# Mutations in a minibinder against a Hungatella thioredoxin-like protein

The target is a thioredoxin-like fold domain-containing protein from Hungatella.

Target sequence: MKKVLMMIQESCPYCRQALRMMDELKAERPEFQAVEVKIVDENREKAFADSLDYWYVPTYFVDGVKVHEGVLTVDKVRKVYERALDL

Starting binder sequence: SQAELERAAEEALEREFRKLEEAERTSRSRAELIAAMEVILEEMREVYEFLKAAGASPGILDFKFEVIQYSEEEIEKLRRELREEEAAAQ

Modelled complex:
Amino acid sequence: MKKVLMMIQESCPYCRQALRMMDELKAERPEFQAVEVKIVDENREKAFADSLDYWYVPTYFVDGVKVHEGVLTVDKVRKVYERALDL
Amino acid sequence: SQAELERAAEEALEREFRKLEEAERTSRSRAELIAAMEVILEEMREVYEFLKAAGASPGILDFKFEVIQYSEEEIEKLRRELREEEAAAQ
């Protein structure tokens, strides 16, 4: 199972919406609950965030590979979980 | 239906984000970027009014309102930066 890193900013409504979509997907697809998602606020971890290649939040990395950057739909969040499970 | 309105809201958000990406990529100055973002913000407001008139749920409307407020704050931040840039050039 691959590890997921999600970069966020607490003030960003797109990030809050993505987190809601993640909760909905885990309720719908119990296998998604096994996926470990590390959530990092770029303003709390500035040096770490500066080391990563991204511009917009939210951004997902799966095993260090950026798989999505920016505004999300439920389908795009589902694909992040599927990538982590090798589906 | 609410499902149709939710899809419309998602499509509008993706379109608005695509326009923001283009504006950030192509603008030659802070003033030009601000002008482009103001056009996008007005489109967001038009989408909000459409969704409201069509009977979109509080969840859909509240989210769109948050996005609009966030966009307004980003524009104001850029306006402050532009004023500082202009003052430094004098």
């Amino acid at each position: 199972m691959k590890k997921v890193l999600m970069m966020i900013q607490e003030s960003c409504p797109y990030c809050r919406q993505a987190l809601r979509m993640m909760d909905e997907l885990k309720a719908e697809r119990p296998e998604f609950q096994a996926v470990e998602v590390k959530i990092v606020d770029e303003n709390r971890e500035k040096a770490f965030a500066d080391s990563l290649d991204y511009w917009y939040v939210p951004t997902y990395f799966v095993d260090g590979v950026k798989v999505h950057e920016g505004v999300l739909t439920v389908d795009k969040v589902r694909k992040v979980y599927e990538r982590a499970l090798d589906l | 239906s609410q499902a149709e309105l939710e899809r419309a809201a998602e499509e509008a958000l993706e379109r608005e984000f695509r326009k923001l990406e283009e504006a950030e990529r192509t603008s030659r100055s802070r003033a030009e970027l601000i002008a482009a973002m103001e056009v996008i913000l007005e489109e967001m407001r038009e989408v909000y009014e459409f969704l409201k008139a069509a009977g979109a749920s509080p969840g859909i409307l509240d989210f769109k309102f948050e996005v609009i407020q966030y966009s307004e704050e980003e524009i104001e931040k850029l306006r402050r930066e532009l004023r500082e840039e202009e003052a430094a050039a004098q």

All structures and changes in binding described here are computed predictions, unconfirmed by measurement.

## Helix 1 beside the target's aromatic loop

The first design, Glu24Arg, looks in prediction like neither a better nor a worse binder than its parent, the starting sequence. On binder helix 1, Glu24 lies against target Tyr56 and hydrogen bonds to it. Arginine keeps the packing without the bond, which suggests that the bond is dispensable. The parent stays.

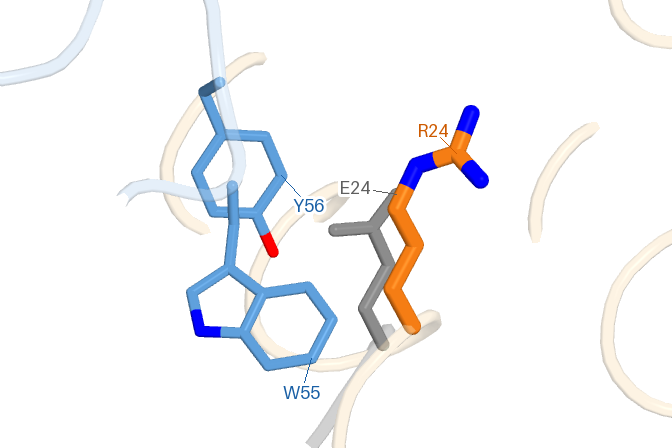
Glu24Arg beside target Trp55 and Tyr56, with the old side chain in gray, the new one in orange and target residues in blue. Here and below, any dashes link polar atoms that lie close in one sampled model; the text counts only contacts that most of the models share.

It seems from the modelling that Glu24Arg/Met37Arg binds more strongly than the parent, and it becomes the new parent. Arg24 now reaches target Trp55 as well as Tyr56. Elsewhere, binder Phe17 gains contact with target Glu69, binder Tyr70 settles against target Gln9, and the backbone of binder Leu20 hydrogen bonds to target Tyr56. Only Met37Arg separates this design from the previous one, yet neither residue at that helix 2 position holds a target contact, so its effect is probably indirect.

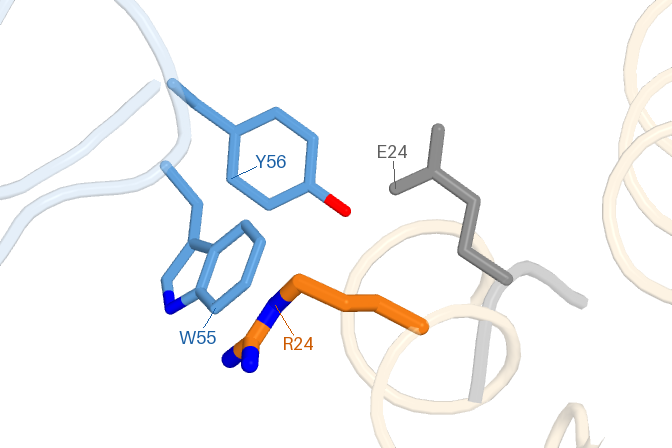
Glu24Arg in the double mutant, with target Trp55 and Tyr56.

## The hydrophobic faces of helices 1 and 3

If Tyr70Phe is made, the binder is predicted to bind worse. Tyr70, on helix 3, lies along target Gln9 and the stretch from Ser11 to Tyr14, and hydrogen bonds to Gln9. Phenylalanine loses that bond and the contact with target Tyr14, so the hydroxyl may both supply a polar link and position the ring.

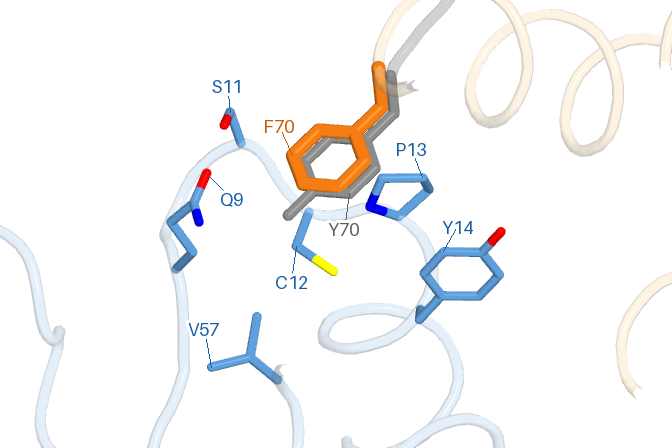
Tyr70Phe among target Gln9, Ser11, Cys12, Pro13, Tyr14 and Val57.

Phe17Thr/Phe63Asn looks like a far worse binder than the parent in the calculation, which cannot place it reliably on the target. In the parent, Phe17 on helix 1 nestles among target Tyr56, Glu69, Gly70 and Val71, while Phe63 on helix 3 covers target Pro13 and Gln17. Small polar side chains presumably cannot replace that buried surface, though the two effects cannot be separated.

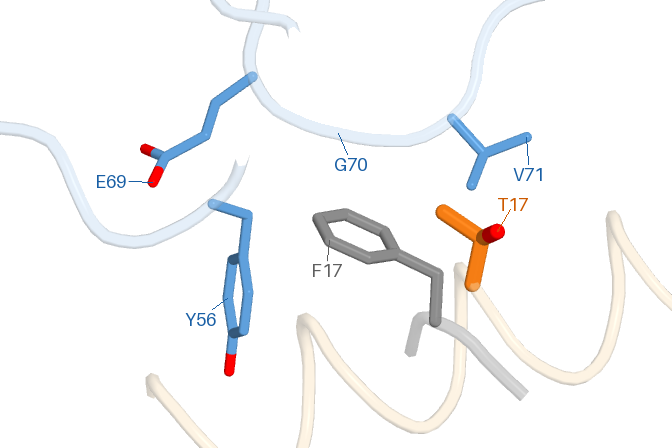
Phe17Thr with target Tyr56, Glu69, Gly70 and Val71.

It seems that Glu21Ala/Val67Thr binds about as strongly as the parent in the model, and it is not kept. Binder position 21 only grazes target Tyr56 before and after, while binder Leu20 gains packing against that ring. On helix 3, threonine retains valine's contacts with target Pro13 and Tyr14, plausibly because the two have nearly the same shape.

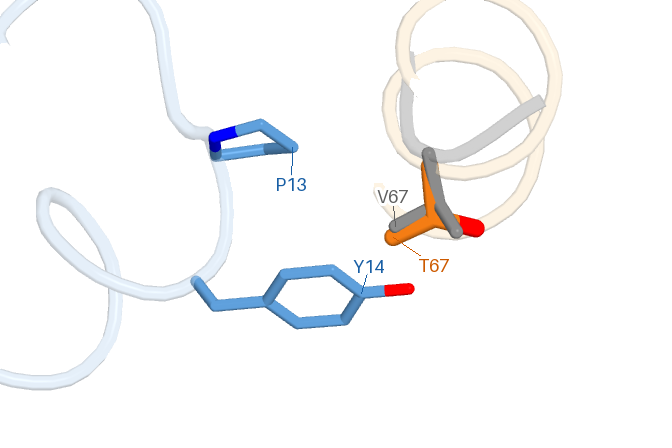
Val67Thr against target Pro13 and Tyr14.

## The early turns of helix 1

With Glu10Lys/Glu14Lys, the binder is expected to bind far worse, and its placement becomes uncertain. The parent's Glu10 rests on target Thr73, and its Glu14 forms a salt bridge with target Lys76. Bringing positive charges toward that lysine probably turns attraction into repulsion, but neither mutation is tested alone.

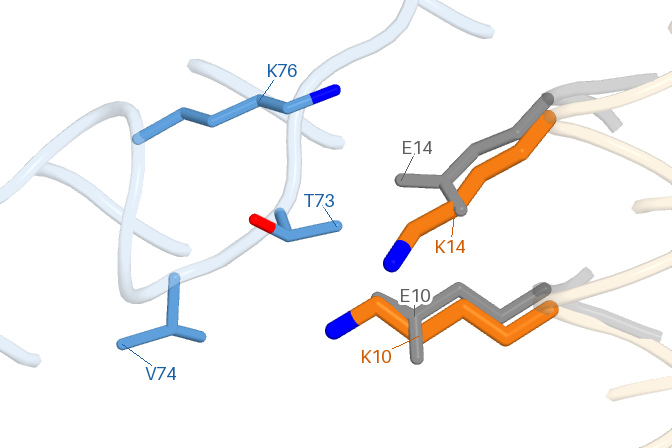
Glu10Lys/Glu14Lys laid onto the parent's pose, near target Thr73, Val74 and Lys76.

Leu13Val/Glu14Gln looks neither better nor worse than the parent in predicted binding, and is set aside. Valine sits against target Tyr14 and Val71, which leucine only brushes. Glutamine gives up the salt bridge and makes glancing contact with target Val71, Leu72, Thr73 and Lys76. Either the bridge is worth little, or the closer packing offsets its loss.

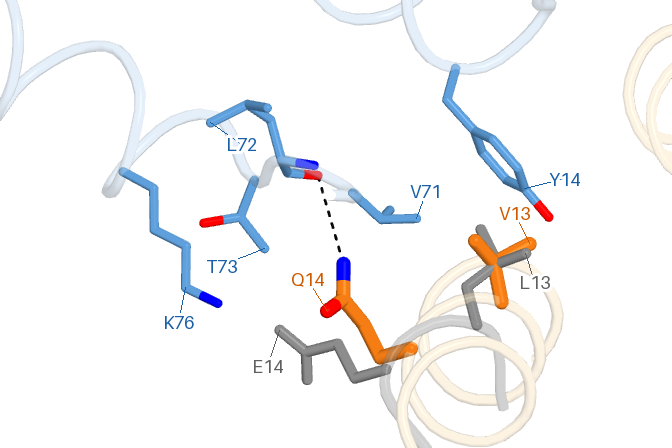
Leu13Val/Glu14Gln with target Tyr14, Val71, Leu72, Thr73 and Lys76.

## The binder's phenylalanines and the edge of helix 3

It seems from the prediction that Phe17Leu/Phe63Leu binds far less strongly than the parent. No trustworthy complex emerges, so the new contacts are unknown. Since leucine is also hydrophobic, the target surface around Val71, around Pro13, or both may need the size and flat face of a ring.

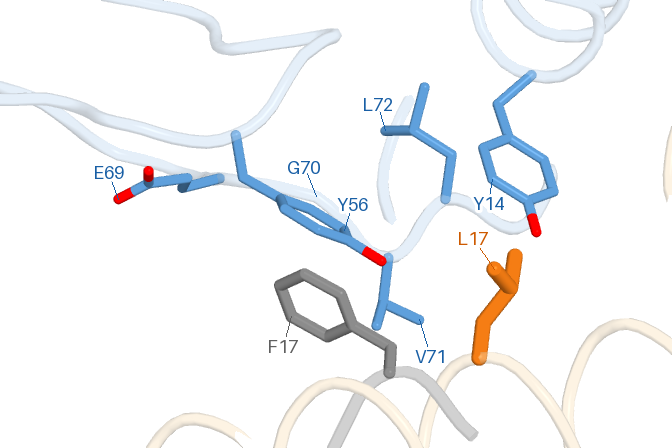
Phe17Leu amid target Tyr14, Tyr56 and Glu69 through Leu72.

If Glu73Met is made, the binder is predicted to bind equally well, and the parent stays. Glu73 on helix 3 has no lasting target contact, and methionine only skims target Ser11, probably burying too little surface to matter.

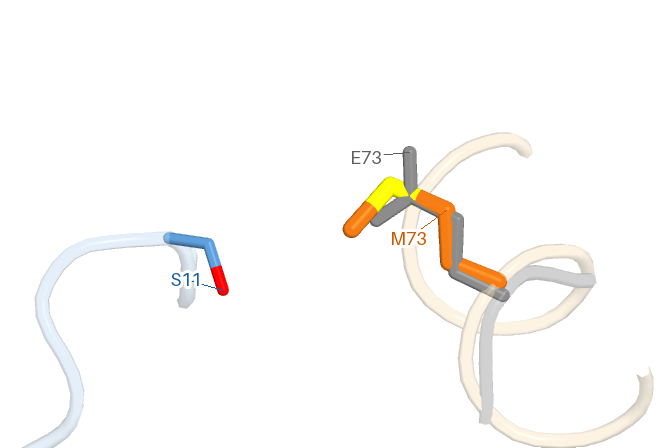
Glu73Met near target Ser11.

Phe17Leu/Arg24Glu looks like a far worse binder in the modelling, with no dependable bound arrangement. It removes both the ring beside target Gly70 and Val71 and the arginine lying across target Trp55 and Tyr56. Glutamate and arginine were interchangeable in the first design, which casts suspicion on Phe17Leu, but that comparison lacked binder Arg37.

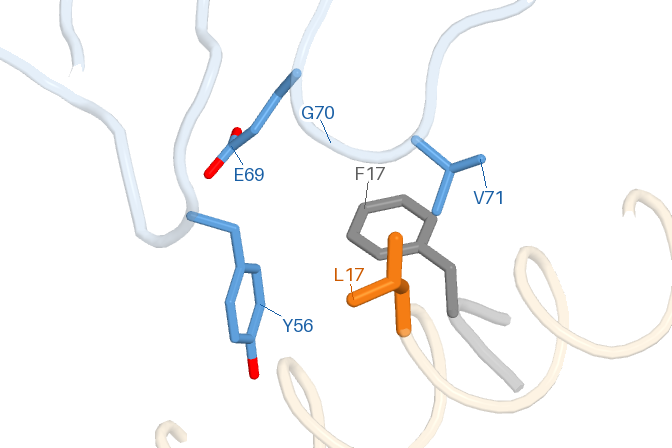
Phe17Leu with target Tyr56 and Glu69 through Val71.

## Helix 1 and the target's loops

It seems that Glu21Leu binds more strongly than the parent in the model, and it is carried forward. Where glutamate hardly reaches target Tyr56, leucine lies against both Trp55 and Tyr56. Binder Leu20 also gains packing with target Tyr56, and binder Arg25 with target Trp55. A nonpolar side chain of this size likely covers these rings in a way that neither charged glutamate nor the short alanine tried earlier can.

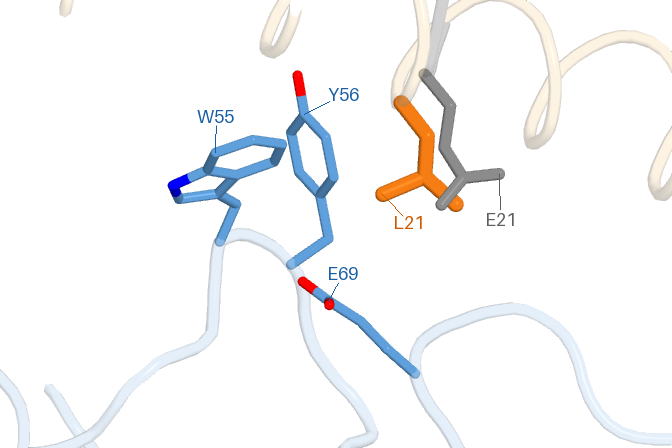
Glu21Leu with target Trp55, Tyr56 and Glu69.

If Glu10Gln is added, the binder is predicted to bind better, and this design becomes the parent. Glu10 has no persistent target contact in the preceding parent, whereas glutamine hydrogen bonds to target Gln17 and the backbone of target Leu72. An amide can donate hydrogen bonds as a carboxylate cannot, which probably explains the gain, even though binder Arg25 loses contact with target Trp55.

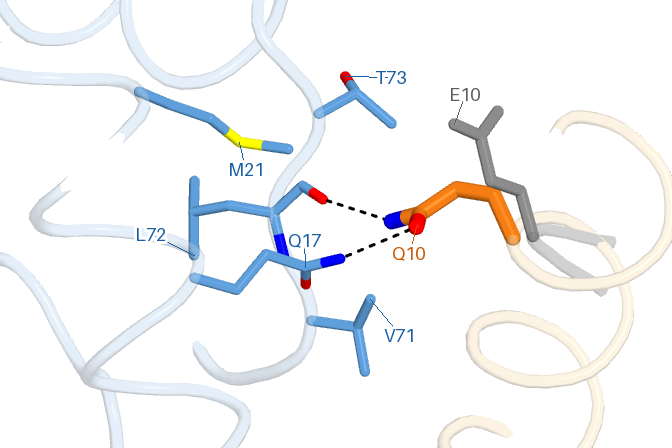
Glu10Gln among target Gln17, Met21, Val71, Leu72 and Thr73.

## The rim of the interface

Glu66Asp looks in prediction like neither a better nor a worse binder, and is not kept. On helix 3, the shorter acid preserves the salt bridge to target Arg16 and the contact with target Pro13, so either length apparently serves. The bridge from binder Glu14 to target Lys76 disappears without evident cost.

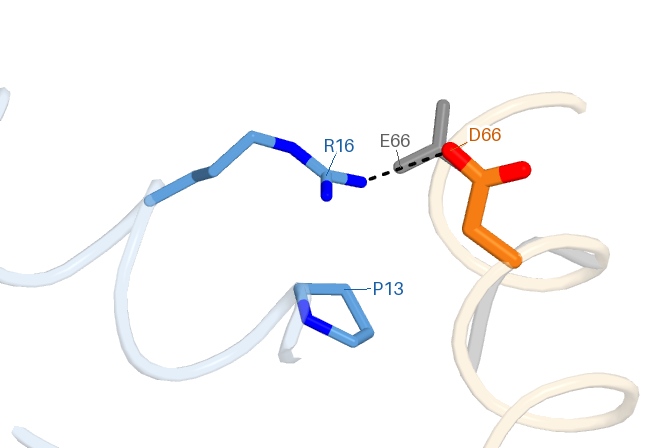
Glu66Asp beside target Pro13 and Arg16.

It seems from the calculation that Ala9Leu binds about as strongly as the parent, which stays. Neither side chain at this helix 1 position engages the target consistently, so the extra bulk appears to have nothing to cover. Binder Gln10 picks up a contact with target Thr73, to no clear benefit.

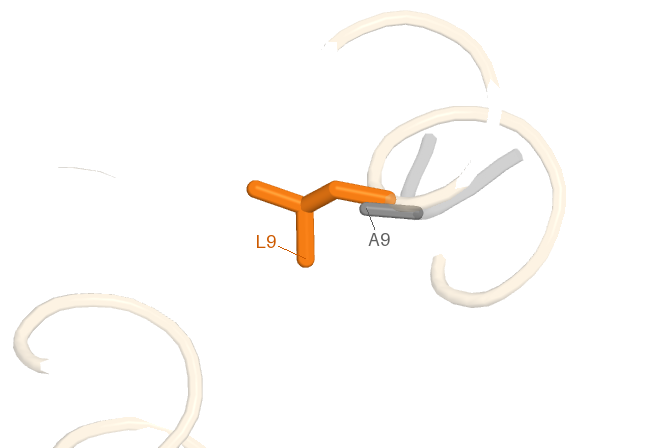
Ala9Leu, with no target residue close enough to be drawn.

## Packing around target Val71, Tyr56 and Pro13

If Phe17Leu/Glu74His is made, the binder is expected to bind far worse. Leucine still meets target Gly70 and Val71 but no longer reaches Tyr56 or Glu69. On helix 3, His74 hydrogen bonds to target Gln9, which glutamate only brushes, and binder Gln10 gains contact with target Thr73. Loss of the ring is the likelier cause, as every design containing Phe17Leu fares badly, although that mutation never appears alone.

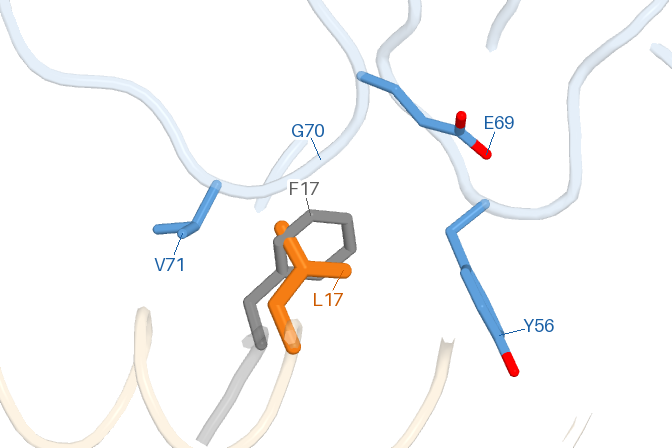
Phe17Leu beside target Tyr56, Glu69, Gly70 and Val71.

Phe17Trp looks like a worse binder than the parent in the model. Tryptophan contacts the same target residues as phenylalanine, but binder Leu13 loses its hold on target Val71, and binder Glu14 its bridge to target Lys76. The larger ring may nudge the neighboring turn of helix 1 away from the target.

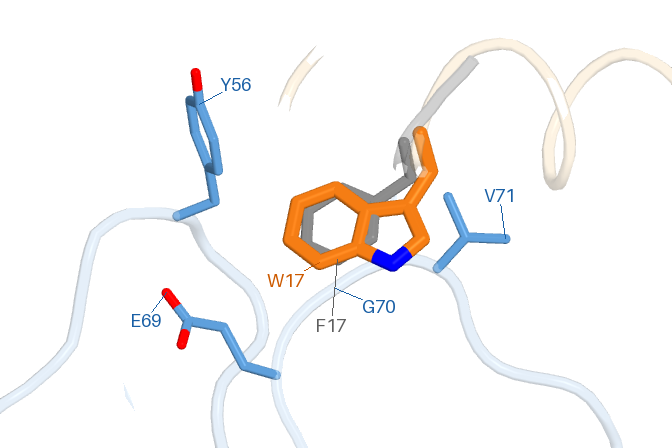
Phe17Trp with target Tyr56, Glu69, Gly70 and Val71.

It seems from the prediction that Arg24Ile binds far less strongly than the parent. Isoleucine still lies against target Trp55 and Tyr56, and binder Leu13 gains contact with target Tyr14. However, binder Leu20 loses its backbone hydrogen bond to target Tyr56, and binder Glu14 its salt bridge. A β-branched residue may fit here less well than flexible arginine or glutamate, but the contacts do not fully explain so large a drop.

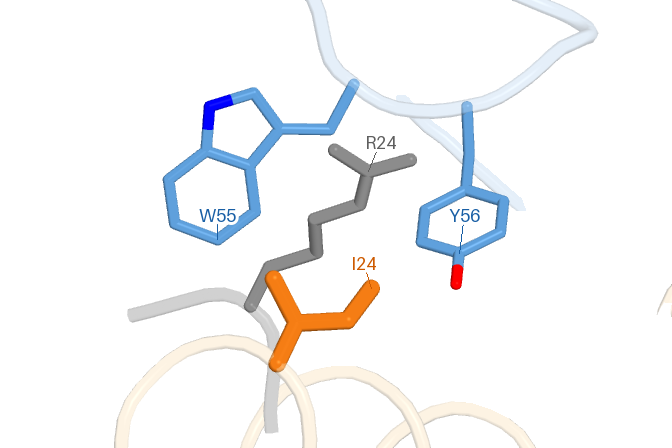
Arg24Ile against target Trp55 and Tyr56.

If Phe63Ile is made, the binder is predicted to bind worse. Phenylalanine spans target Pro13 and Gln17, whereas isoleucine keeps no stable contact, probably because it is too short to reach that helix.

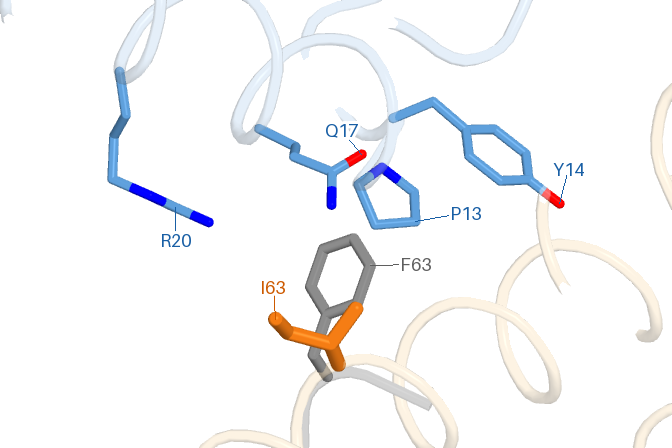
Phe63Ile near target Pro13, Tyr14, Gln17 and Arg20.

## The whole interface

The best design overall is Glu10Gln/Glu21Leu/Glu24Arg/Met37Arg. It is predicted to bind far better than the start, and its interface is modelled with confidence.

Final binder sequence: SQAELERAAQEALEREFRKLLEARRTSRSRAELIAAREVILEEMREVYEFLKAAGASPGILDFKFEVIQYSEEEIEKLRRELREEEAAAQ

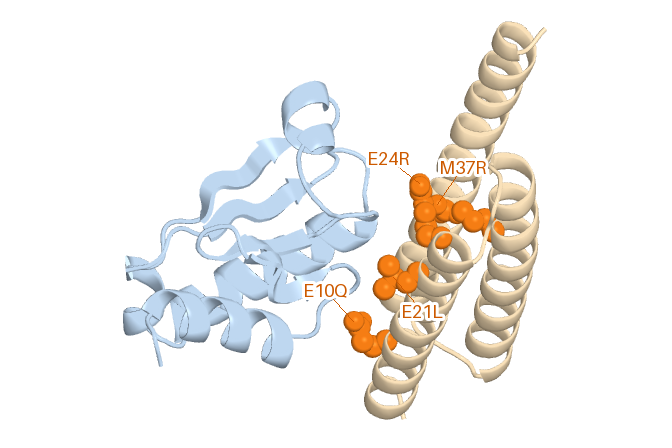
The final complex, with the target in pale blue, the binder in pale orange and side chains that differ from the start as orange spheres.

The predictions favor a binder built around aromatic side chains: Phe17 against target Tyr56 and Glu69 through Val71, Phe63 over target Pro13 and Gln17, and Tyr70 along target Ser11 through Tyr14 with a hydrogen bond to Gln9. Around these, they favor leucine at binder position 21 and a long, flexible residue at 24 beside the target's aromatic loop, and an amide at 10 to bond with target Gln17 and Leu72. Binder Arg37 helps in the company of Arg24, for reasons the contacts leave open.

Binder position 66 accepts either acid opposite target Arg16, and the mutations tried at binder positions 9 and 73 make little difference. The predictions argue against shrinking the binder's phenylalanines, enlarging Phe17 to tryptophan, removing the Tyr70 hydroxyl, putting isoleucine at 24, or placing lysines together at 10 and 14 near target Lys76.